# Reading the interface of a minibinder and a DUF982 protein

The target is a DUF982 domain-containing protein from Rhizobiaceae.

Target sequence: MHSFWWDKSVQLELGNAGKYRDVKSTREAVECLMLRWPHQDGRALAAAKRVCLQALEGKVKTEKARRAFIKAAEEAHLSIRSQ

Starting minibinder: SLHVYFSPETVREIRRLLRLARGFRPSPEMRSFAEELRERASRMSPREAAELFRRAVRSLKDSSKNPGSVAFRAVAVILRGLVEGYLEALAAAQ

In silico complex, binder last:
């Protein structure tokens, strides 16, 4: 499994000017959390990084990673939509 | 190379963080992910690749409080891929 695809994608507004990103996999979520997040602090952010990395290693299910990612987005006050 | 987009102080911190990261052996999945990021960064303009690398440096610095952590190890592998991609992007722009 190359990217650990999610059954439902998460669309969120990252960056300036209302740009939306459609996150469909745990690999994409890790990229957002590590490289594109508005602030690199917060408990939910730290937990999401840990859970998503565990999911990439096959240690937890990808749905757990998806839920942790949503909680981090809520912590950061990002606009999100679930499919 | 690094001095094109980073201050001397920042370059020293980058080198410190990369030294902390050298001992990690990535999983096959993390190695594959880092290679994808390296390839993507190498095709960016040097300015764009530098900005992406700068974000990774910030993430690694924030994680360096726990150098044994899964998060630190993962960002370290990503950072090594991105620095190589950035250097390749610089070389291609000559």
């Amino acid at each position: 499994m190359h990217s650990f695809w999610w059954d439902k994608s998460v669309q969120l507004e990252l960056g300036n000017a209302g740009k939306y990103r459609d996150v469909k996999s745990t690999r994409e979520a890790v990229e957002c959390l590590m490289l594109r997040w508005p602030h690199q602090d917060g408990r939910a952010l730290a937990a999401a990084k840990r859970v998503c990395l565990q999911a990439l290693e096959g240690k937890v299910k990808t749905e757990k990673a998806r839920r942790a990612f949503i909680k981090a987005a809520e912590e950061a006050h990002l606009s999100i939509r679930s499919q | 190379s690094l001095h094109v987009y980073f201050s001397p102080e920042t370059v020293r911190e980058i080198r410190r963080l990369l030294r902390l990261a050298r001992g990690f052996r990535p999983s096959p999945e993390m190695r594959s992910f880092a290679e994808e990021l390296r390839e993507r960064a190498s095709r960016m303009s040097p300015r764009e690749a530098a900005e992406l690398f700068r974000r990774a440096v910030r993430s690694l610095k924030d994680s360096s409080k726990n150098p044994g952590s899964v998060a630190f190890r993962a960002v370290a592998v990503i950072l090594r891929g991105l620095v190589e991609g950035y250097l390749e992007a610089l070389a291609a722009a000559q």

Every structure and outcome here comes from computational prediction, and none has been measured in an experiment.

## Helix 2 and the loop after helix 3

Problem: On binder helix 2, Phe33 rests against the target's Arg27 and Val30, while Leu37 grazes the target's Glu31. What do F33S and L37Y do together?

Solution: Predicted affinity falls sharply, and the binder can no longer be placed reliably. Losing the aromatic ring is a plausible cause, though the bulkier tyrosine may contribute. The starting design remains the reference, the best so far.

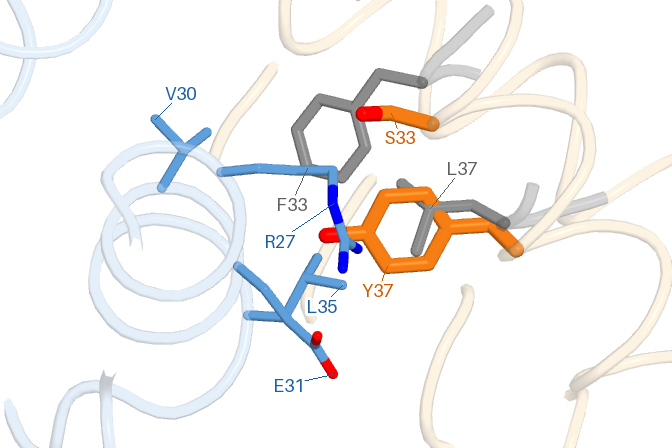
F33S and L37Y near target Arg27, Val30, Glu31 and Leu35, with old side chains gray, new ones orange and target residues blue. Here and below, any dashes link polar atoms that lie close in one sampled model; only those that persist from model to model count as bonds in the text.

Problem: Binder Glu29, on helix 2, touches target Phe4 and Leu56 and forms a salt bridge with Arg27. What if E29K reverses its charge?

Solution: The mutation is computed to be unfavorable. Lys29 keeps only the Phe4 contact, and its positive charge probably suits the neighborhood of Arg27 poorly.

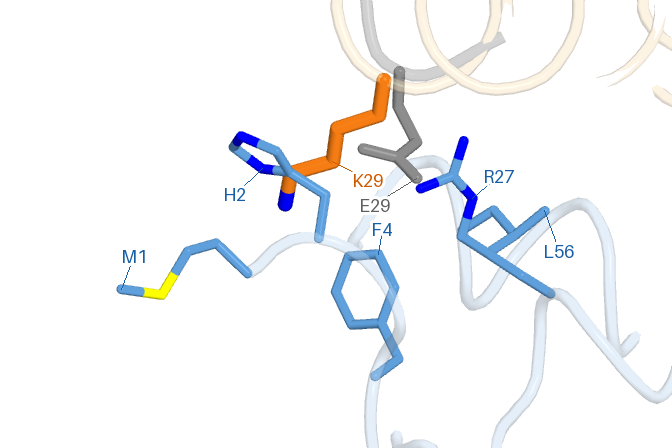
E29K with target Phe4, Arg27 and Leu56.

Problem: Binder Ser63, in the loop after helix 3, has no lasting contact with the target. Does S63L matter?

Solution: Predicted affinity rises greatly, and this design becomes the reference. Leu63 lies against target Arg50. Elsewhere, binder Ser27 gains hydrogen bonds to target Leu56 and Glu57, while binder Leu82 leaves target Leu35. The benefit may therefore involve how the whole binder sits.

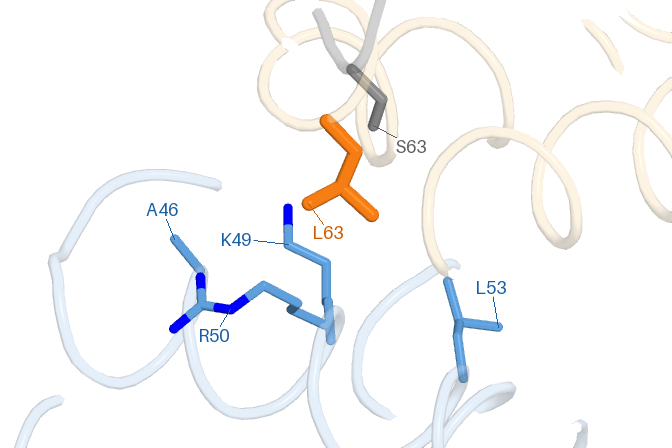
S63L near target Lys49, Arg50 and Leu53, with the old binder overlaid on the new pose.

Problem: On binder helix 2, Ser32 hydrogen-bonds to target Arg27, and Arg40 forms a salt bridge with target Glu31. How does a design with S32N and R40E fare?

Solution: The pair is predicted to diminish binding. Asn32 has no stable partner, Glu40 faces the like charge of Glu31, and binder Glu29 loses its bridge to Arg27. Repulsion is a reasonable suspect, but the two mutations cannot be separated here.

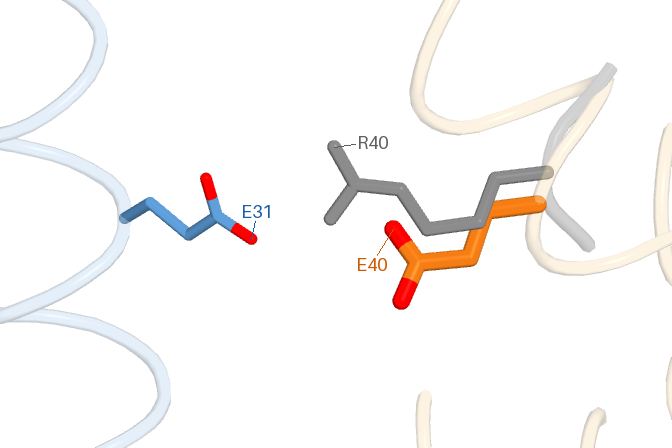
R40E beside target Glu31.

Problem: Suppose binder Ser32, with its hydrogen bond to target Arg27, changes alone. What follows from S32R?

Solution: Predicted affinity falls. Arg32 only brushes Arg27, and the salt bridge from binder Glu29 disappears again. A long, positive side chain probably disturbs that pairing.

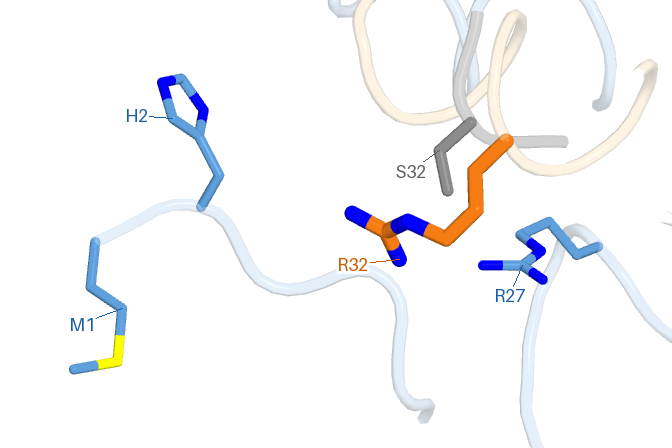
S32R with target Met1, His2 and Arg27.

## Around target Leu53 and Arg27

Problem: In the reference, binder loop residue Asp62 forms a salt bridge with target Lys49, and Val75 on binder helix 4 just reaches target Leu53. What should we expect from D62E with V75A?

Solution: The combination is computed to be favorable and becomes the reference. Glu62 gives up the bridge and binder Leu63 leaves target Arg50, but Ala75 nestles against target Met34 and Leu53. Binder Leu37 and Leu82 also meet target Glu31 and Leu35, respectively. A smaller side chain may let helix 4 settle closer, although neither mutation is tested alone.

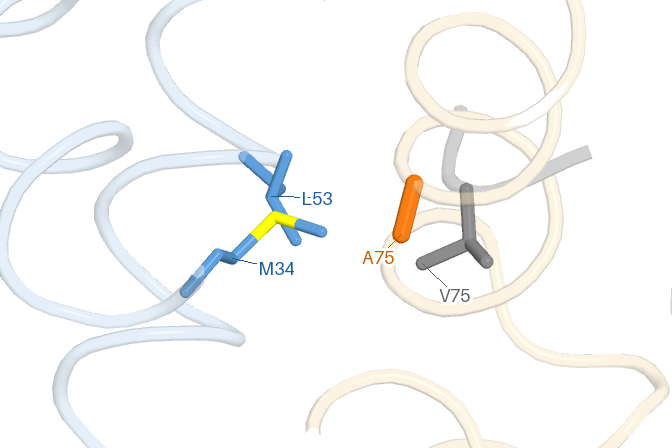
V75A with target Met34 and Leu53.

Problem: Binder Glu36, on helix 2, also forms a salt bridge with target Arg27. How does the uncharged replacement E36M compare?

Solution: Predicted affinity holds about level, so the reference stays. Met36 makes only glancing contact with target Arg27 and Glu31, which suggests that this bridge is dispensable.

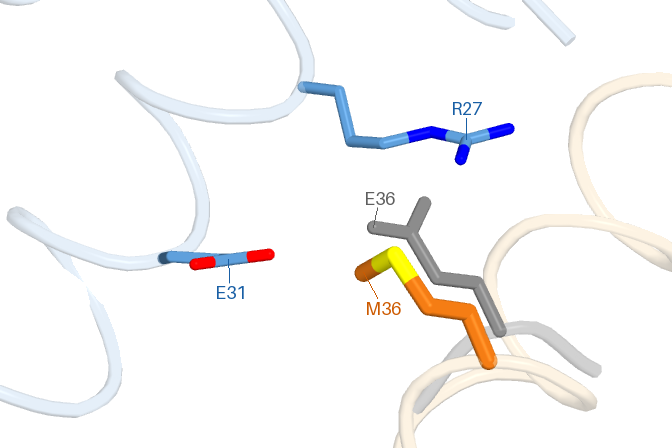
E36M near target Arg27 and Glu31.

Problem: Binder Met30, on helix 2, lies against target Leu56 and Glu57. What does an aromatic ring do here, in M30F?

Solution: It is predicted to diminish binding. Phe30 keeps both neighbors and adds target Leu53, but binder Ser27 loses its hydrogen bond to the Leu56 backbone. The rigid ring may displace the adjoining binder loop.

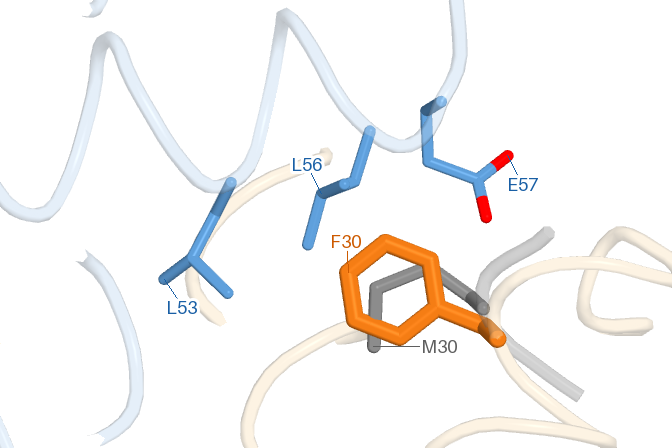
M30F with target Leu53, Leu56 and Glu57.

Problem: Binder Ala71, on helix 4, sits against target Arg50 and Leu53. What happens when A71L enlarges it?

Solution: Predicted affinity falls. Leu71 touches target Lys49 and Leu53, while binder Phe24 leaves target Glu57 and binder Ser27 loses hydrogen bonds to target Leu56 and Glu57. The added hydrophobic bulk seems to alter the fit at that loop's expense.

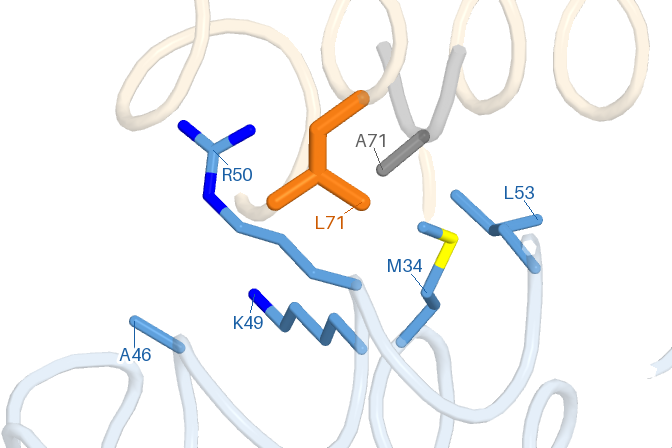
A71L among target Lys49, Arg50 and Leu53.

## Across binder helices 2, 3 and 4

Problem: Binder Phe53, on helix 3, makes no consistent contact with the target. What is the effect of F53V?

Solution: The mutation is predicted to boost binding and is carried forward in the new reference. Val53 does not engage the target either, and binder Glu29 and Leu52 lose contact with target Leu56 and Leu35, respectively. The contacts do not explain this gain.

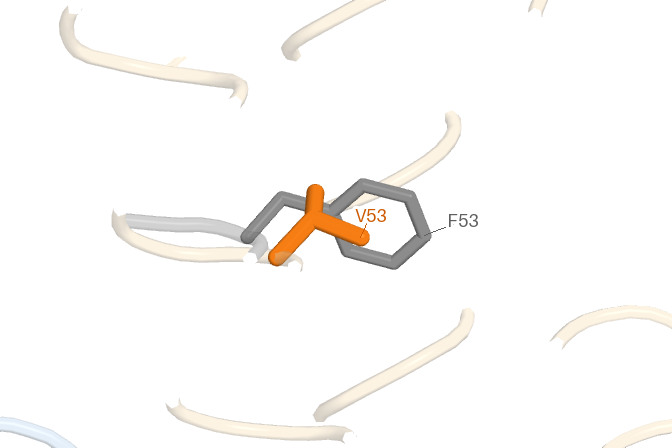
F53V, with no target residue near enough to draw.

Problem: Binder Ala71 still rests on target Arg50 and Leu53. How does proline fare there, in A71P?

Solution: The change is computed to be neutral and is not kept. Pro71 retains both contacts and adds target Gln54. Proline is compact, and helices often tolerate it near their start, which may apply here.

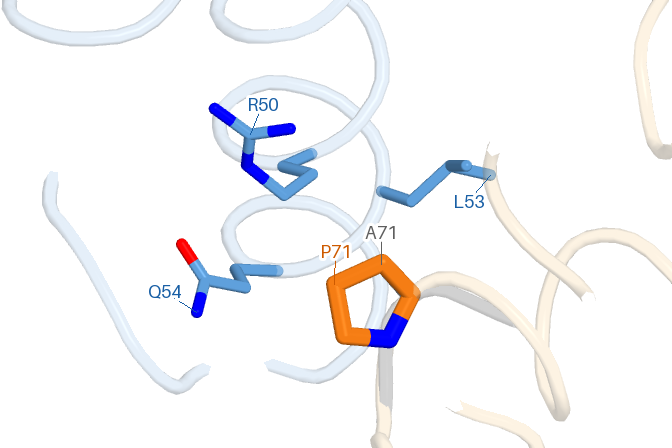
A71P with target Arg50, Leu53 and Gln54.

Problem: E36L puts a branched hydrophobic side chain in place of the binder glutamate that pairs with target Arg27. Which way does the prediction move?

Solution: Predicted affinity hardly moves, and the reference stands. Leu36 merely skims Arg27, again suggesting that little depends on this bridge.

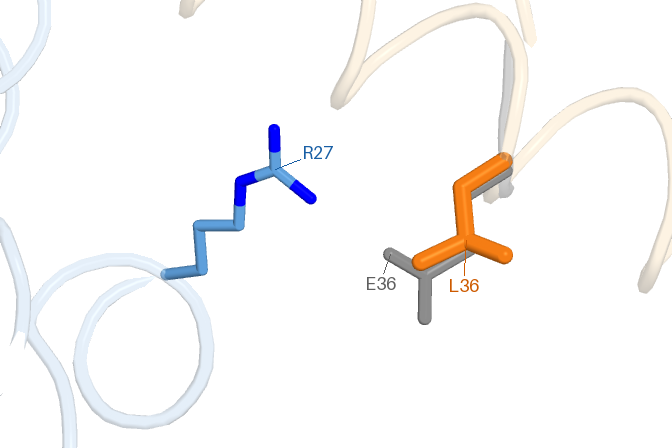
E36L beside target Arg27.

Problem: Binder Phe33 now contacts target Arg27, Val30, Glu31 and Leu56, and binder Ala75 contacts target Met34 and Leu53. What if both grow, through F33W and A75V?

Solution: The design is computed to be strongly unfavorable. Trp33 hydrogen-bonds to Glu31 and reaches target Met1 but leaves Val30 and Leu56, while Val75 keeps only Met34. The binder shifts, and its Phe24 and Ser27 lose contacts around target Glu57. Crowding at either position, or both, is the likely reason.

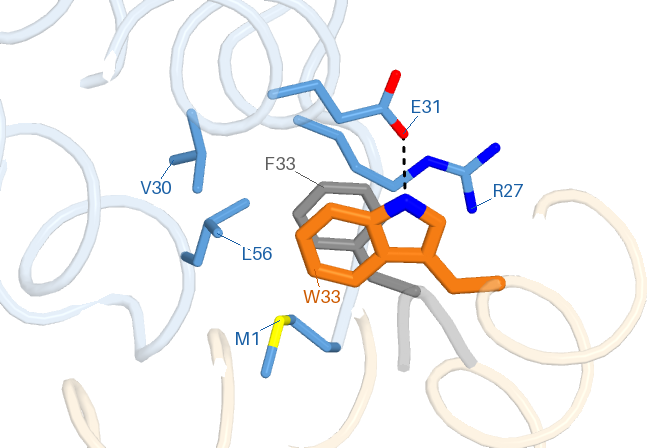
F33W among target Met1, Arg27, Val30, Glu31 and Leu56.

Problem: Binder Ala56, on helix 3, lightly touches target Met34 and Leu35, and binder Ala71 meets target Arg50 and Leu53. What do the polar mutations A56T and A71D bring?

Solution: Predicted binding is about unchanged, and neither is kept. Thr56 remains a marginal contact, while Asp71 keeps both neighbors and hydrogen-bonds to target Gln54. Binder Ala75 and Leu82 lose target Met34 and Leu35, respectively, so gains and losses may cancel.

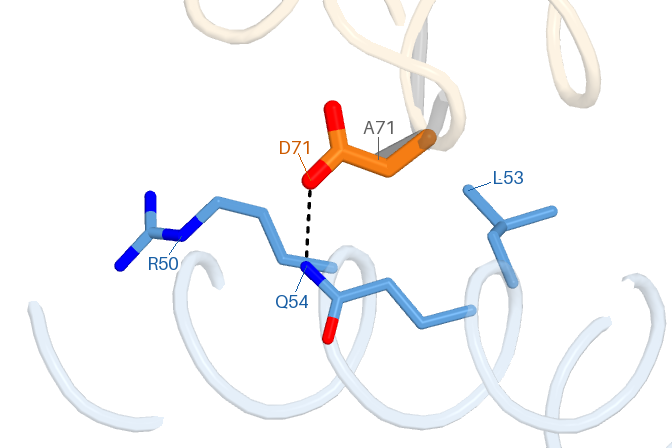
A71D with target Arg50, Leu53 and Gln54.

## The binder's N-terminal loops and helix 2

Problem: Binder Val4 and Phe6 lie in a loop with no persistent target contact. Do V4E and F6L make a difference?

Solution: The pair is computed to be neutral, leaving the reference in place. Neither new residue engages the target, so this segment probably lies outside the interface.

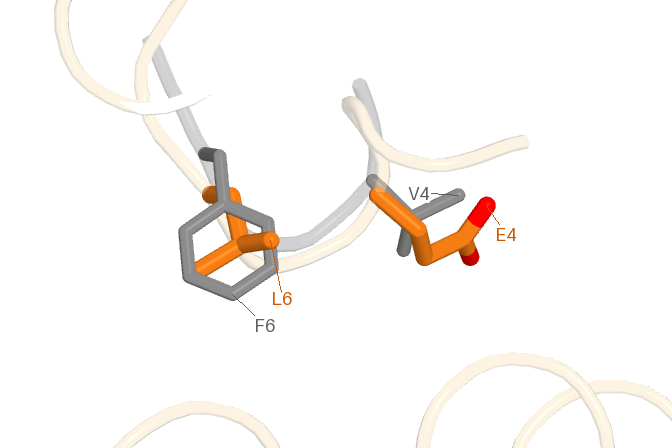
V4E and F6L, with no target residue close enough to show.

Problem: S32A removes the hydroxyl of binder Ser32, a residue that hydrogen-bonds to target Arg27. What results?

Solution: Predicted affinity stays much the same, and serine is retained. Ala32 scarcely reaches Arg27. The hydrogen bond thus appears optional, and the cost of S32R more likely comes from arginine's size or charge.

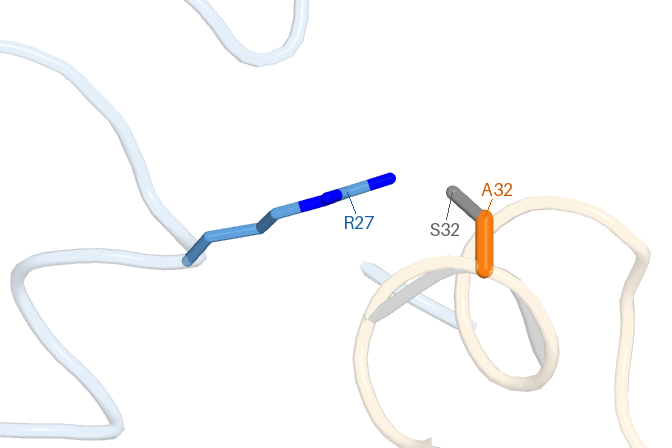
S32A beside target Arg27.

Problem: Binder Phe24, in the loop before helix 2, leans on target Glu57. How does the more polar ring of F24H compare?

Solution: No clear change in binding is predicted, and the reference holds. His24 has no regular partner, and binder Ser27 loses hydrogen bonds to target Leu56 and Glu57. Losing those bonds may therefore not fully explain the earlier unfavorable designs.

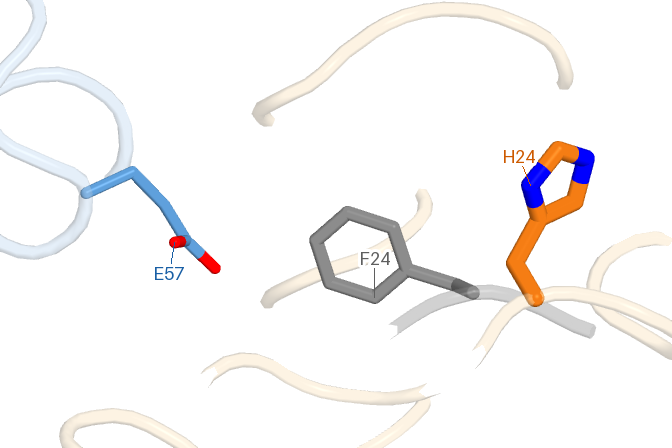
F24H near target Glu57.

Problem: In the same binder loop, Arg25 grazes target Glu57. What about R25Y?

Solution: This mutation is computed to be neutral and is not adopted. Tyr25 makes no sustained target contact, and the arginine probably contributes little to begin with.

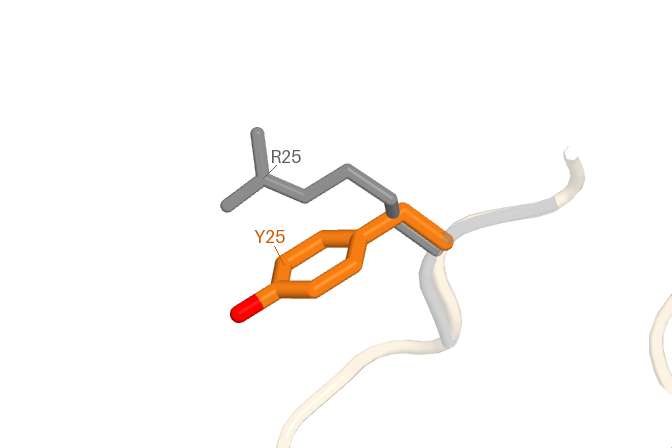
R25Y, with no target residue within drawing distance.

Problem: E36N swaps binder Glu36, a salt-bridge partner of target Arg27, for a shorter, uncharged amide. What is the outcome?

Solution: Predicted affinity is essentially steady. Asn36 only brushes Arg27, as methionine and leucine do, perhaps because binder Glu29 already supplies a sufficient countercharge.

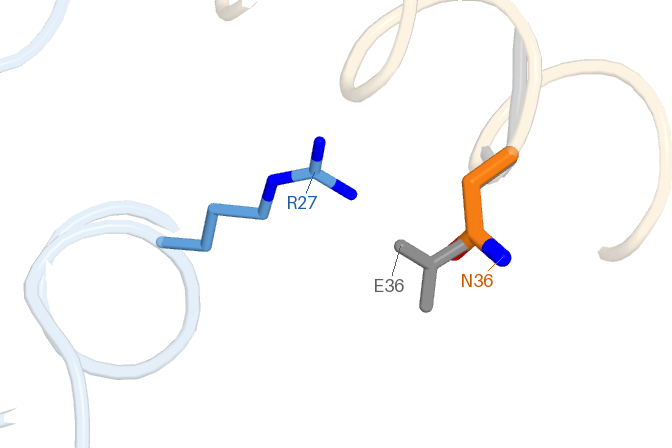
E36N beside target Arg27.

## The interface as a whole

The best design carries F53V, D62E, S63L and V75A, and its predicted affinity is far above that of the start.

Final sequence: SLHVYFSPETVREIRRLLRLARGFRPSPEMRSFAEELRERASRMSPREAAELVRRAVRSLKELSKNPGSVAFRAAAVILRGLVEGYLEALAAAQ

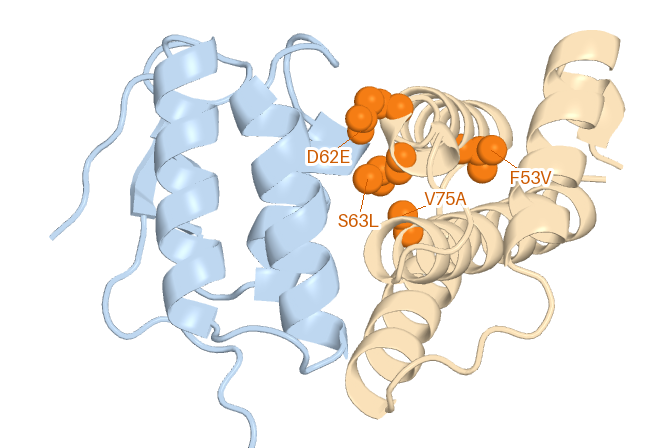
The final complex, with the target pale blue, the binder pale orange and side chains that differ from the start as orange spheres.

What does this target want from a binder? The predictions favor close hydrophobic cover over its Val30, Met34, Leu35, Leu53 and Leu56. On binder helix 2, that means phenylalanine at 33 and methionine rather than phenylalanine at 30. Both designs that replace Phe33 fare far worse, although each carries a second mutation. On binder helix 4, the small Ala71, Ala74 and Ala75 meet target Leu53, while binder Ile78 and Leu82 cover target Met34 and Leu35.

Among charged residues, the predictions favor binder Glu29 opposite target Arg27 and, less certainly, binder Arg40 opposite target Glu31. Binder position 32 does best when small, whereas 24, 25 and 36 tolerate the replacements tried. Leucine at binder position 63 and valine at 53 are also favored, though neither steadily touches the target in the final model.

The binder changes to avoid, on these predictions, are positive charge at 29 or 32, an aromatic ring at 30 and leucine at 71. Paired mutations also counsel caution with an acid at 40 and with extra bulk at 33 or 75.